The starting design is a 118-residue nanobody modelled against a bacterial iron-binding protein with a CDGSH-type zinc finger domain.

Target: MTEPVIAQKKPIIVELEAGKEYWWCACGRSKTQPFCDGSHQGTGIEPLCFREEKGGKRGMCCCKHTATPPYCDGTHKTLGD

Starting nanobody: EVQLQESGGGLVQAGGSLRLSCAASGSSISDSRLGWYRQAPGKQREVVAVIKIGGHTNYVDSVKGRFTISRDNAKNTVYLQMNSLKPEDTAVYYCNVLSLYRGVRSEWGKGTLVTVSS

Modelled complex:
């Protein structure tokens, strides 16, 4: 059983397109944070597919411990700066 | 699906202690990151503490040294020991289970009210 890797302790702000699907990296190993690059293979952790409805800027979780995946909810603040 | 029920909240004087429990049913929590969050009236829900699969714990600065999160996987339960309580700790406390295996899932309990009087 593998814990996710903390990719960074702050969210990444991305511009998402309305109606487009994205794959959020849940394992923390992706080199293209916040999104999946296939590095989850062998971890037992799969990316989260989500569809952006409205478009716009979103704060995406990179600590991988958010209670509102795939979006930042401030949980990274427990990890220190 | 995991279902979560908090207990142990109540009214306590400043300086006092409470122990919150969150019992999980429907699924094991052993492969999940657990957390306690709180929401004070008129404020956004904020993180208090997390405990990871491996047992490592992290806390928001305002509760360090006063609060302790723990887990008992055999009882499928997460705890929050709250010591040296302050009026600013008054909030509804929620437990959260984040599971990453077989799909990403985040589940919340219904909350338990903690009121700290001066």
């Amino acid at each position: 059983m593998t814990e996710p890797v903390i990719a960074q302790k702050k969210p990444i702000i991305v511009e998402l397109e309305a109606g487009k699907e994205y794959w959020w990296c849940a394992c923390g190993r992706s080199k293209t944070q916040p999104f999946c690059d296939g590095s989850h293979q062998g971890t037992g952790i799969e990316p989260l597919c989500f569809r952006e409805e409205k478009g716009g800027k979103r704060g995406m979780c990179c600590c991988k411990h958010t209670a509102t995946p795939p979006y930042c909810d401030g949980t990274h603040k427990t990890l220190g700066d | 699906e995991v279902q979560l029920q908090e207990s142990g909240g109540g009214l306590v004087q400043a300086g006092g202690s409470l122990r919150l429990s969150c019992a999980a049913s429907g699924s094991s929590i052993s492969d999940s990151r657990l957390g306690w969050y709180r929401q004070a009236p008129g404020k956004q829900r904020e993180v208090v503490a997390v405990i990871k699969i491996g047992g490592h714990t992290n806390y928001v600065d305002s509760v360090k040294g006063r609060f302790t999160i723990s887990r008992d996987n055999a009882k499928n339960t997460v705890y929050l020991q709250m010591n040296s309580l302050k009026p600013e700790d008054t909030a509804v406390y929620y437990c959260n289970v984040l599971s990453l295996y077989r799909g990403v899932r985040s589940e919340w309990g219904k909350g338990t009210l903690v009121t700290v009087s001066s």

All structures here are computational predictions, and every outcome is calculated from the modelled interface rather than measured. Residues are numbered sequentially along each chain, not by an antibody scheme.

The nanobody sits mostly on loops. Its Arg33, Tyr37, Lys52, Asn96, Leu98, Ser106 and Trp108 gather around the target's His65, Ala67 and Pro69. Binder Asp31, Ile53 and Gly54 meet the target's N-terminus, while Leu100, Tyr101 and Val104 of CDR3 spread over target Pro4, Trp24, Gly44, Ile45 and Leu48. On the other flank, binder Tyr37, Val47 and Asn58 reach the short target helix bearing Thr75, Thr78 and Leu79. Each trial alters the reference, the best design so far, and is compared with it.

With Leu100 to Asp and Val104 to Ile, predicted binding comes out far weaker than for the starting design. Leu100 lies against target Pro4 and Ile45, and Val104 against Trp24, Leu48 and Pro69; the variant cannot be placed reliably. A carboxylate on a nonpolar patch is a plausible cause, but the larger isoleucine may contribute.

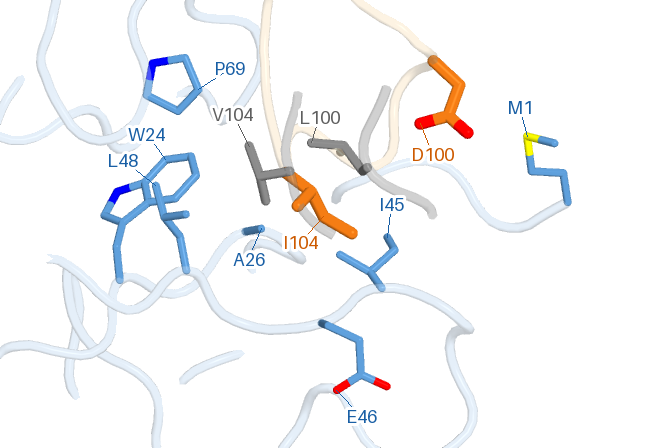
Leu100 to Asp and Val104 to Ile, with old side chains gray, new ones orange, and target residues including Ile45, Leu48 and Pro69 blue. Only one of the repeated predictions is pictured each time, with dashes for its possible hydrogen bonds; a bond that most other predictions lack is treated as absent in the text.

With Lys52 to Tyr and Asn58 to Arg, the binder is expected to bind less avidly. Lys52 rests on target His65, and Asn58 on Thr78 and Leu79. Both replacements are bulkier and might crowd these sites, though the resulting pose is too uncertain to tell.

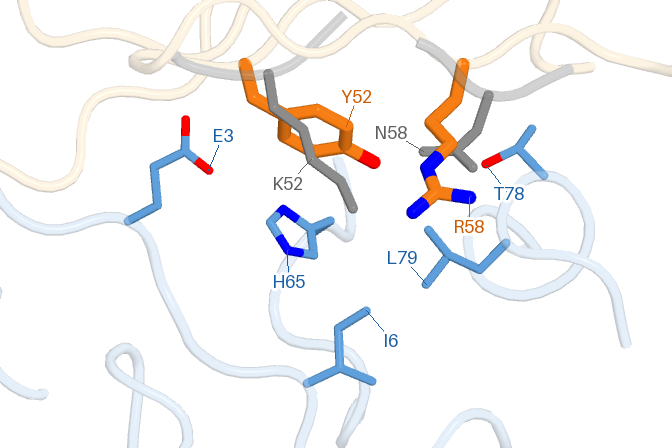
Lys52 to Tyr and Asn58 to Arg, with target Glu3, His65, Thr78 and Leu79.

For modelled binding, Leu98 to Phe is very harmful. The leucine fits against target His65 and Pro69, and no dependable complex emerges with phenylalanine. Both are hydrophobic, so the trouble probably lies in the size and flatness of the ring.

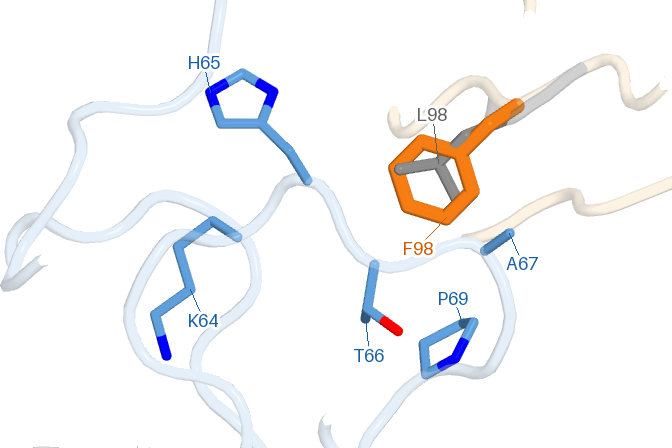
Leu98 to Phe beside target His65, Ala67 and Pro69.

With Asp31 to Pro and Ile53 to Val, computed binding is about equal to that of the reference. Proline only grazes target Met1, where aspartate packed, and valine keeps Met1 but gives up Glu3. Binder Tyr101 loses its hold on Met1, Thr2 and Ile45, while Arg102 gains a backbone hydrogen bond to target Gly44. Losses and gain may offset each other; neither change is kept.

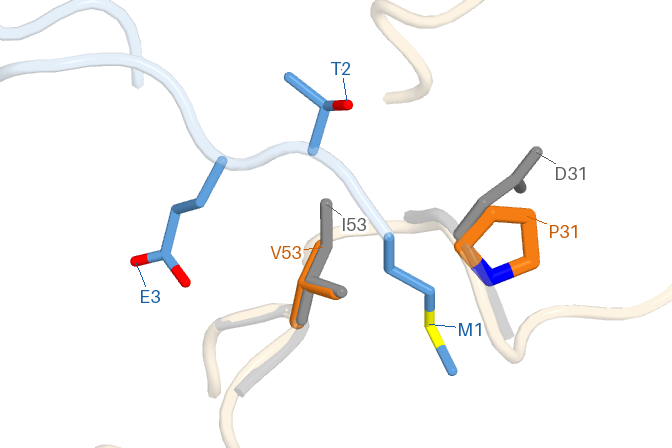
Asp31 to Pro and Ile53 to Val near target Met1, Thr2 and Glu3.

With Leu98 to Ile, the binder may well bind less tightly, according to the prediction. The packing on target His65 and Pro69 gives way to an uncertain pose. Isoleucine has leucine's volume but branches nearer the backbone, so this result and that for phenylalanine suggest a site that selects for shape.

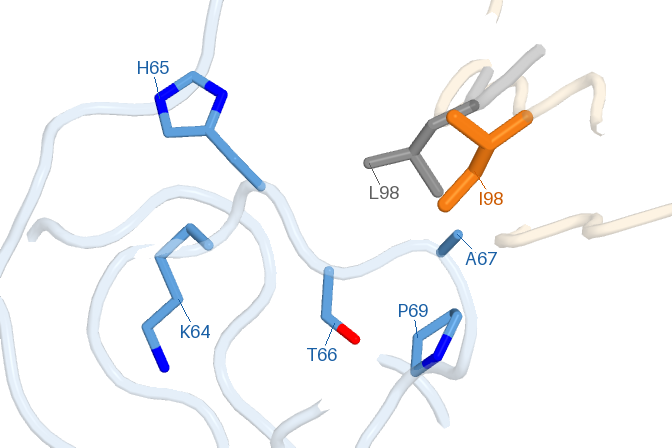
Leu98 to Ile beside target His65, Ala67 and Pro69.

For predicted binding, Asn58 to Gly is beneficial, and the variant becomes the reference. Asparagine leans on target Thr78 and Leu79, whereas glycine merely brushes Thr78. Lost contact does not itself explain a gain; perhaps glycine lets the binder's backbone settle more easily beside the helix.

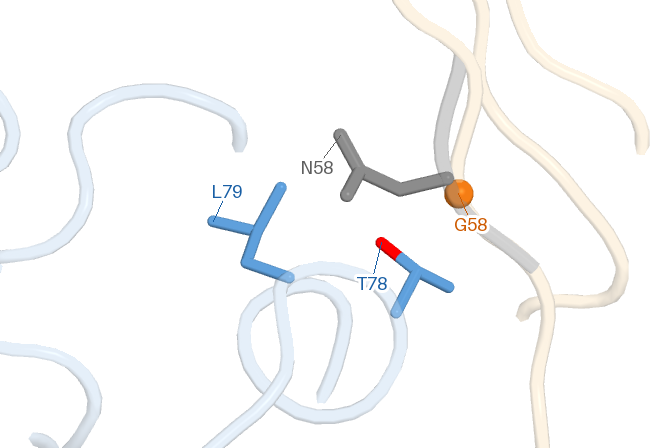
Asn58 to Gly next to target Thr78 and Leu79.

With Gly58 to Ala, modelled binding comes out far weaker. Adding just a methyl group near target Thr78 leaves no trustworthy pose. Size alone is an unlikely reason, since the larger asparagine was accommodated. Glycine, and to a lesser degree asparagine, can adopt backbone angles that alanine disfavors, which may matter here.

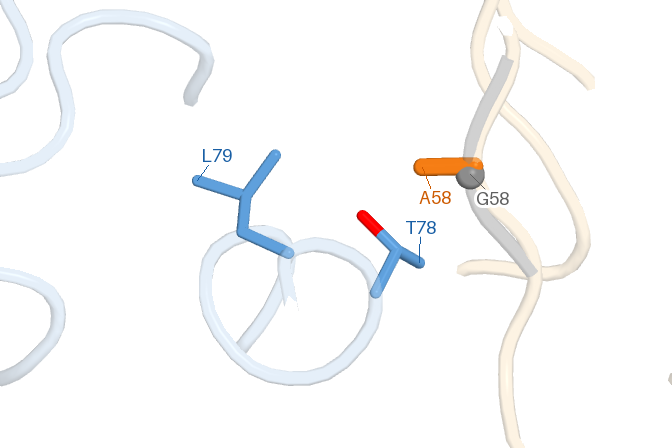
Gly58 to Ala next to target Thr78 and Leu79.

With Ser106 to Phe, the binder is predicted to hold the target less firmly. Serine hydrogen-bonds to the backbone of target Ala67 and touches Pro69. Phenylalanine keeps only the Pro69 contact, and binder Val104 slips off target Trp24, hinting that the ring disturbs the seating of CDR3.

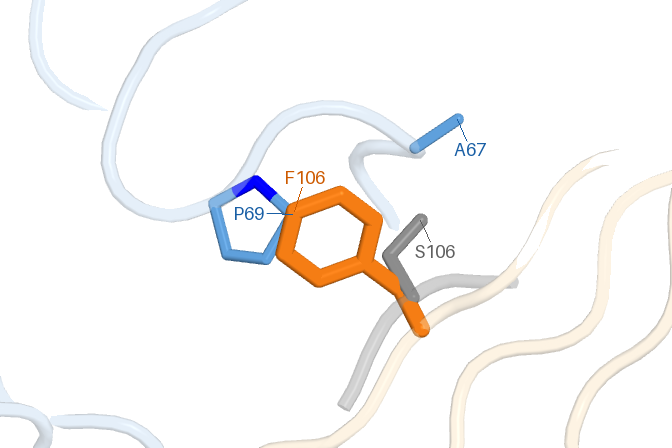
Ser106 to Phe with target Ala67 and Pro69.

In the model, Arg33 to Lys together with Ser106 to Val is detrimental to binding. Lysine keeps arginine's packing on target His65 and adds a hydrogen bond to its backbone; valine touches Ala67 and Pro69 but cannot make serine's hydrogen bond. Binder Tyr37 gains a hydrogen bond to target Asp73, and Lys52 a salt bridge to Glu3. Meanwhile, binder Val47, Asn96 and Val104 lose target Thr75, Ala67 and Trp24, respectively. The new polar links apparently fail to repay these losses.

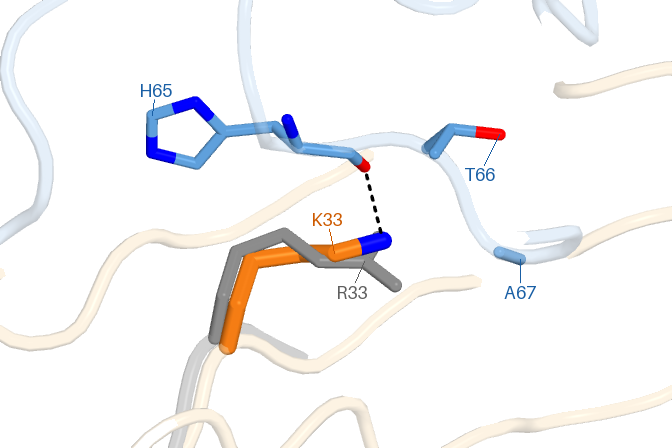
Arg33 to Lys with target His65, Thr66 and Ala67.

With Tyr59 to Lys and Ser106 to Asn, predicted binding falls below that of the reference. Either residue at 59 only skims target Lys77 and Thr78, and asparagine preserves serine's contacts, including the hydrogen bond to Ala67. Binder Leu100 gains target Ala26, but Val104 again leaves Trp24. Every larger residue tried at 106 accompanies that shift, although a lysine near the target's Lys77 could also be costly.

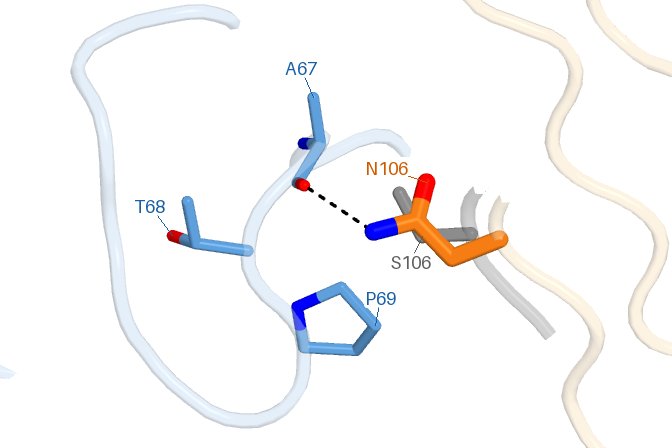
Ser106 to Asn with target Ala67, Thr68 and Pro69.

With Gly54 to Ser and Gly103 to Tyr, the binder is expected to bind more avidly, and both changes are carried forward. Serine retains glycine's backbone hydrogen bond to target Glu3 and adds another through its hydroxyl. Gly103 just reaches target Glu46, while tyrosine makes no lasting contact. The added bond is the likelier explanation, but the pair is not tested separately.

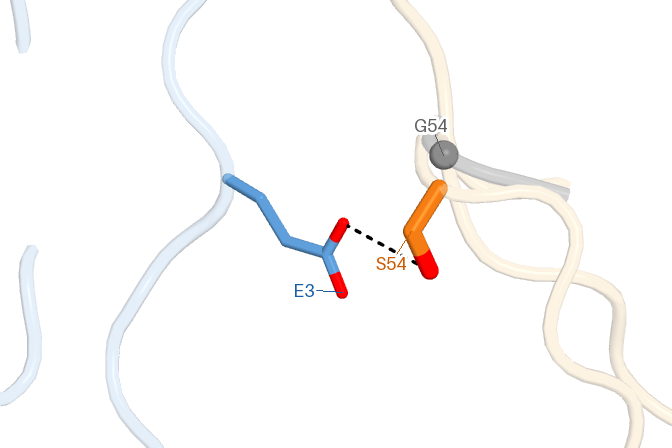
Gly54 to Ser facing target Glu3.

For computed binding, Ser54 to Leu with Gly58 to Arg is severely harmful. Leucine has no hydroxyl to offer target Glu3, and arginine puts a long side chain where glycine approached Thr78. The complex is no longer predicted with confidence, and either change could be responsible.

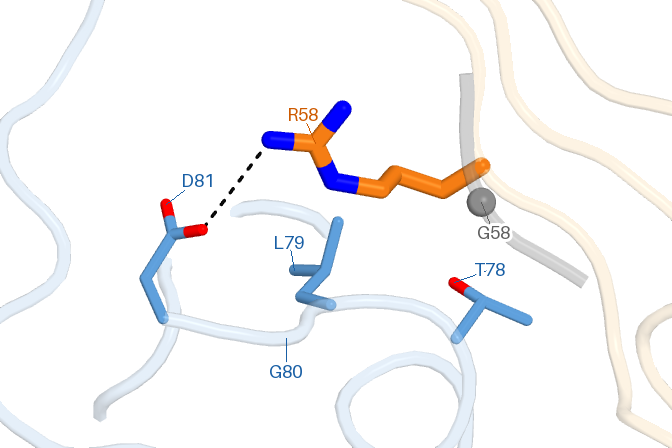
Gly58 to Arg near target Thr78, Leu79, Gly80 and Asp81.

With Lys52 to Leu, predicted binding comes out stronger, making this the new reference. Leucine packs on target Glu3 and His65, as lysine did, and binder Ile53 gains a backbone hydrogen bond to Glu3. Despite the nearby acid, this position seems better served by a compact nonpolar side chain than by a positive charge.

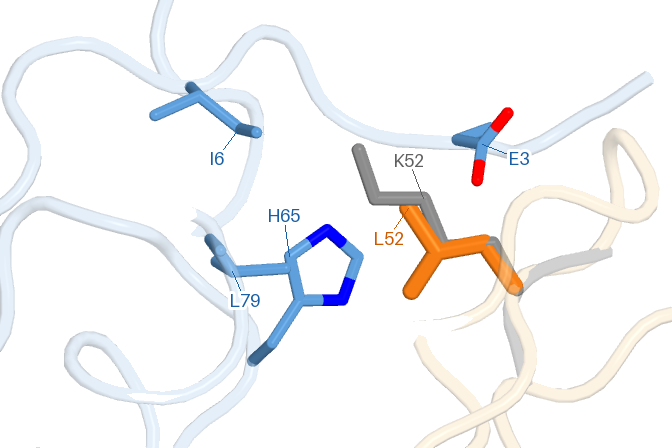
Lys52 to Leu among target Glu3, Ile6, His65 and Leu79.

With Ser30 to Val, the binder is expected to bind much as before. Neither residue makes steady contact with the target, which probably explains the indifference, and serine stays.

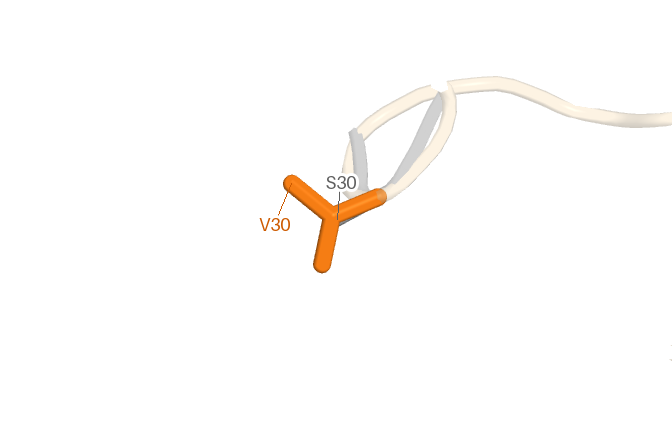
Ser30 to Val, with no target residue near enough to be drawn.

For predicted binding, Asn96 to Thr does great harm. Asparagine sits against target Ala67, as do binder Tyr37 and Trp108, and with threonine the placement becomes unreliable. A branch close to the backbone may fit this close-packed spot poorly, though a single contact says little about so large a loss.

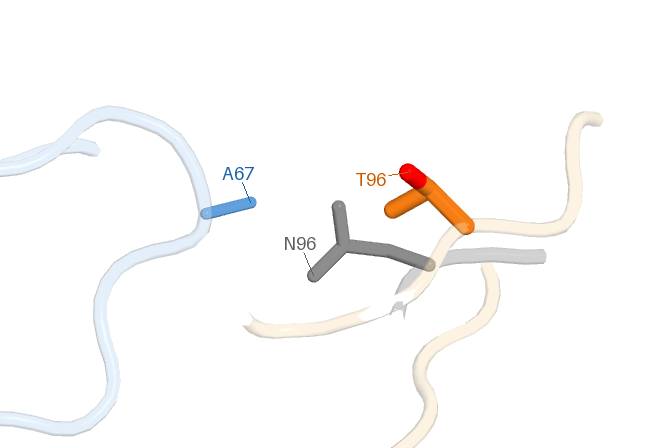
Asn96 to Thr beside target Ala67.

With Val50 to Ser, modelled binding is weaker than for the reference. Valine lightly touches target Thr75, Thr78 and Leu79. Serine forms a hydrogen bond to Thr78 and binder Leu52 reaches Leu79, but the backbone hydrogen bond between binder Tyr59 and Thr78 disappears. One bond is traded for another, and the lost nonpolar bulk may tip the balance.

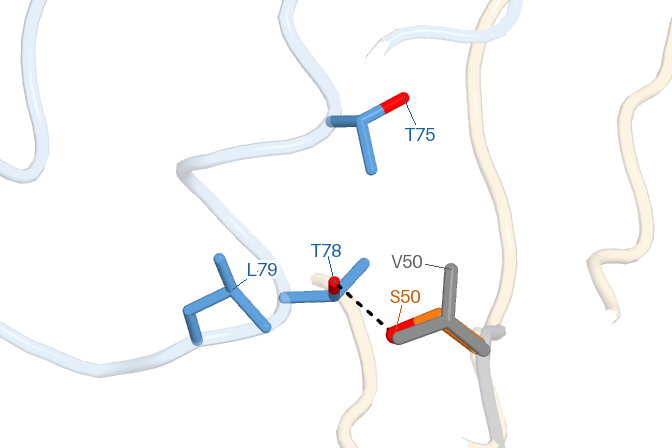
Val50 to Ser facing target Thr75, Thr78 and Leu79.

With Tyr59 to Leu, the binder may well bind just as before, by the prediction, and tyrosine is retained. Its backbone hydrogen bond to target Thr78 gives way to glancing contact with Lys77 and Thr78. Neither that bond nor the ring appears essential, so losing the bond probably does not by itself explain the previous trial.

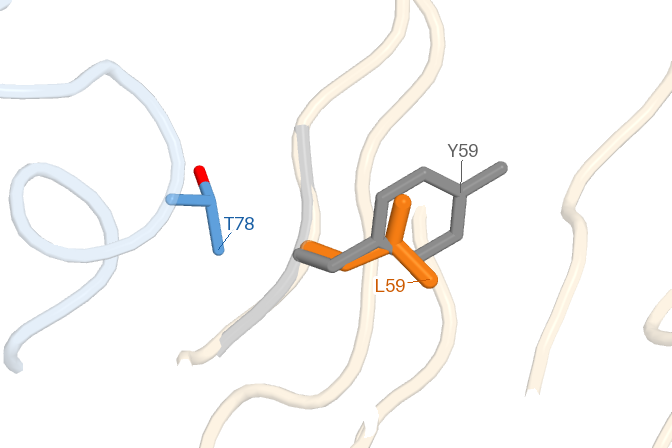
Tyr59 to Leu near target Thr78.

For modelled binding, Arg102 to Thr is unfavorable. The backbone hydrogen bond to target Gly44 survives, and binder Asp31 picks up contact with Met1. These contacts do not account for the decline; loop shape or longer-range charge effects might.

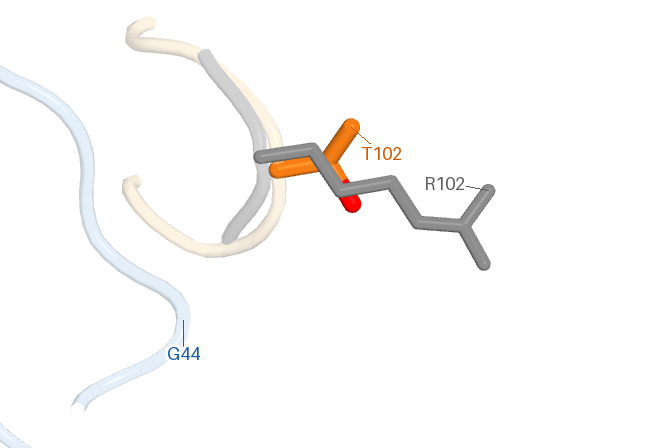
Arg102 to Thr near target Gly44.

With Val104 to Pro, predicted binding comes out weaker. Proline keeps valine's contacts with target Leu48 and Pro69 and adds Trp24, which the reference no longer touches, while binder Arg102 gains a backbone hydrogen bond to Glu46. However, binder Leu98 and Ser106 both lose Pro69, and Leu52 loses Glu3. The rigid ring probably reshapes CDR3 at the expense of its central packing.

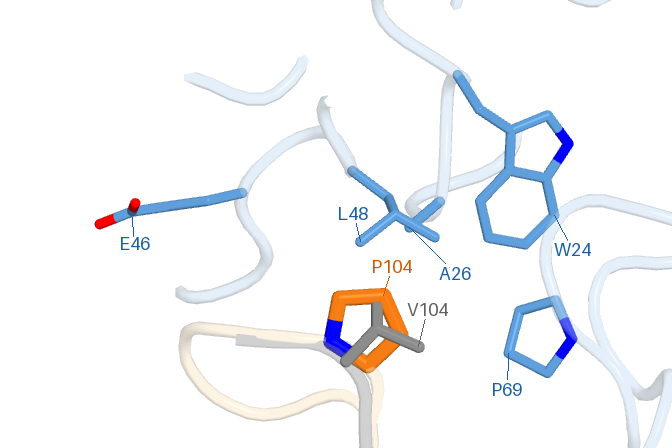
Val104 to Pro among target Trp24, Glu46, Leu48 and Pro69.

The best design overall carries Lys52 to Leu, Gly54 to Ser, Asn58 to Gly and Gly103 to Tyr. Its interface is modelled with confidence, and its predicted binding is far stronger than that of the starting nanobody.

Final nanobody: EVQLQESGGGLVQAGGSLRLSCAASGSSISDSRLGWYRQAPGKQREVVAVILISGHTGYVDSVKGRFTISRDNAKNTVYLQMNSLKPEDTAVYYCNVLSLYRYVRSEWGKGTLVTVSS

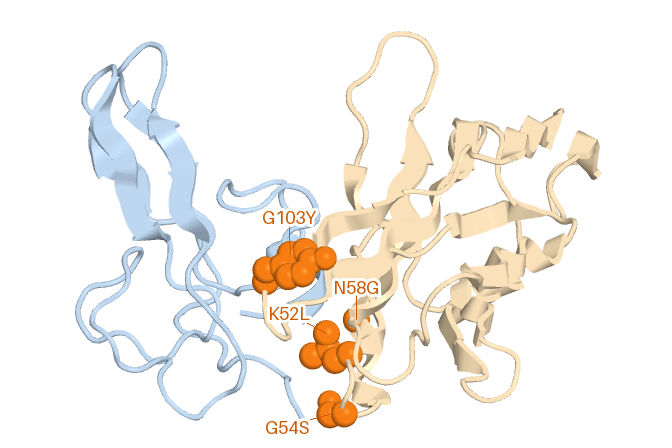
The whole final complex, with the target pale blue, the binder pale orange and the side chains that differ from the start as orange spheres.

The predictions favor a binder that closely fits the target's His65, Ala67 and Pro69. That means keeping leucine at binder position 98, asparagine at 96 and a small, hydrogen-bonding serine at 106; Arg33, Tyr37 and Trp108 complete this center. Nonpolar Leu100 and Val104 cover the neighboring patches, and arginine is preferred to threonine at 102. Around target Glu3, the favored arrangement is leucine at 52, with hydrogen bonds from the backbone of Ile53 and from Ser54. Beside the target helix, the models prefer glycine at 58 and valine at 50, while positions 30 and 59 allow some latitude.

They disfavor a ring or early branching at 98, threonine at 96, larger residues at 106, proline at 104, even a methyl group at 58, and probably a charge at 100. An added hydrogen bond appears worthwhile only when the surrounding packing stays in place.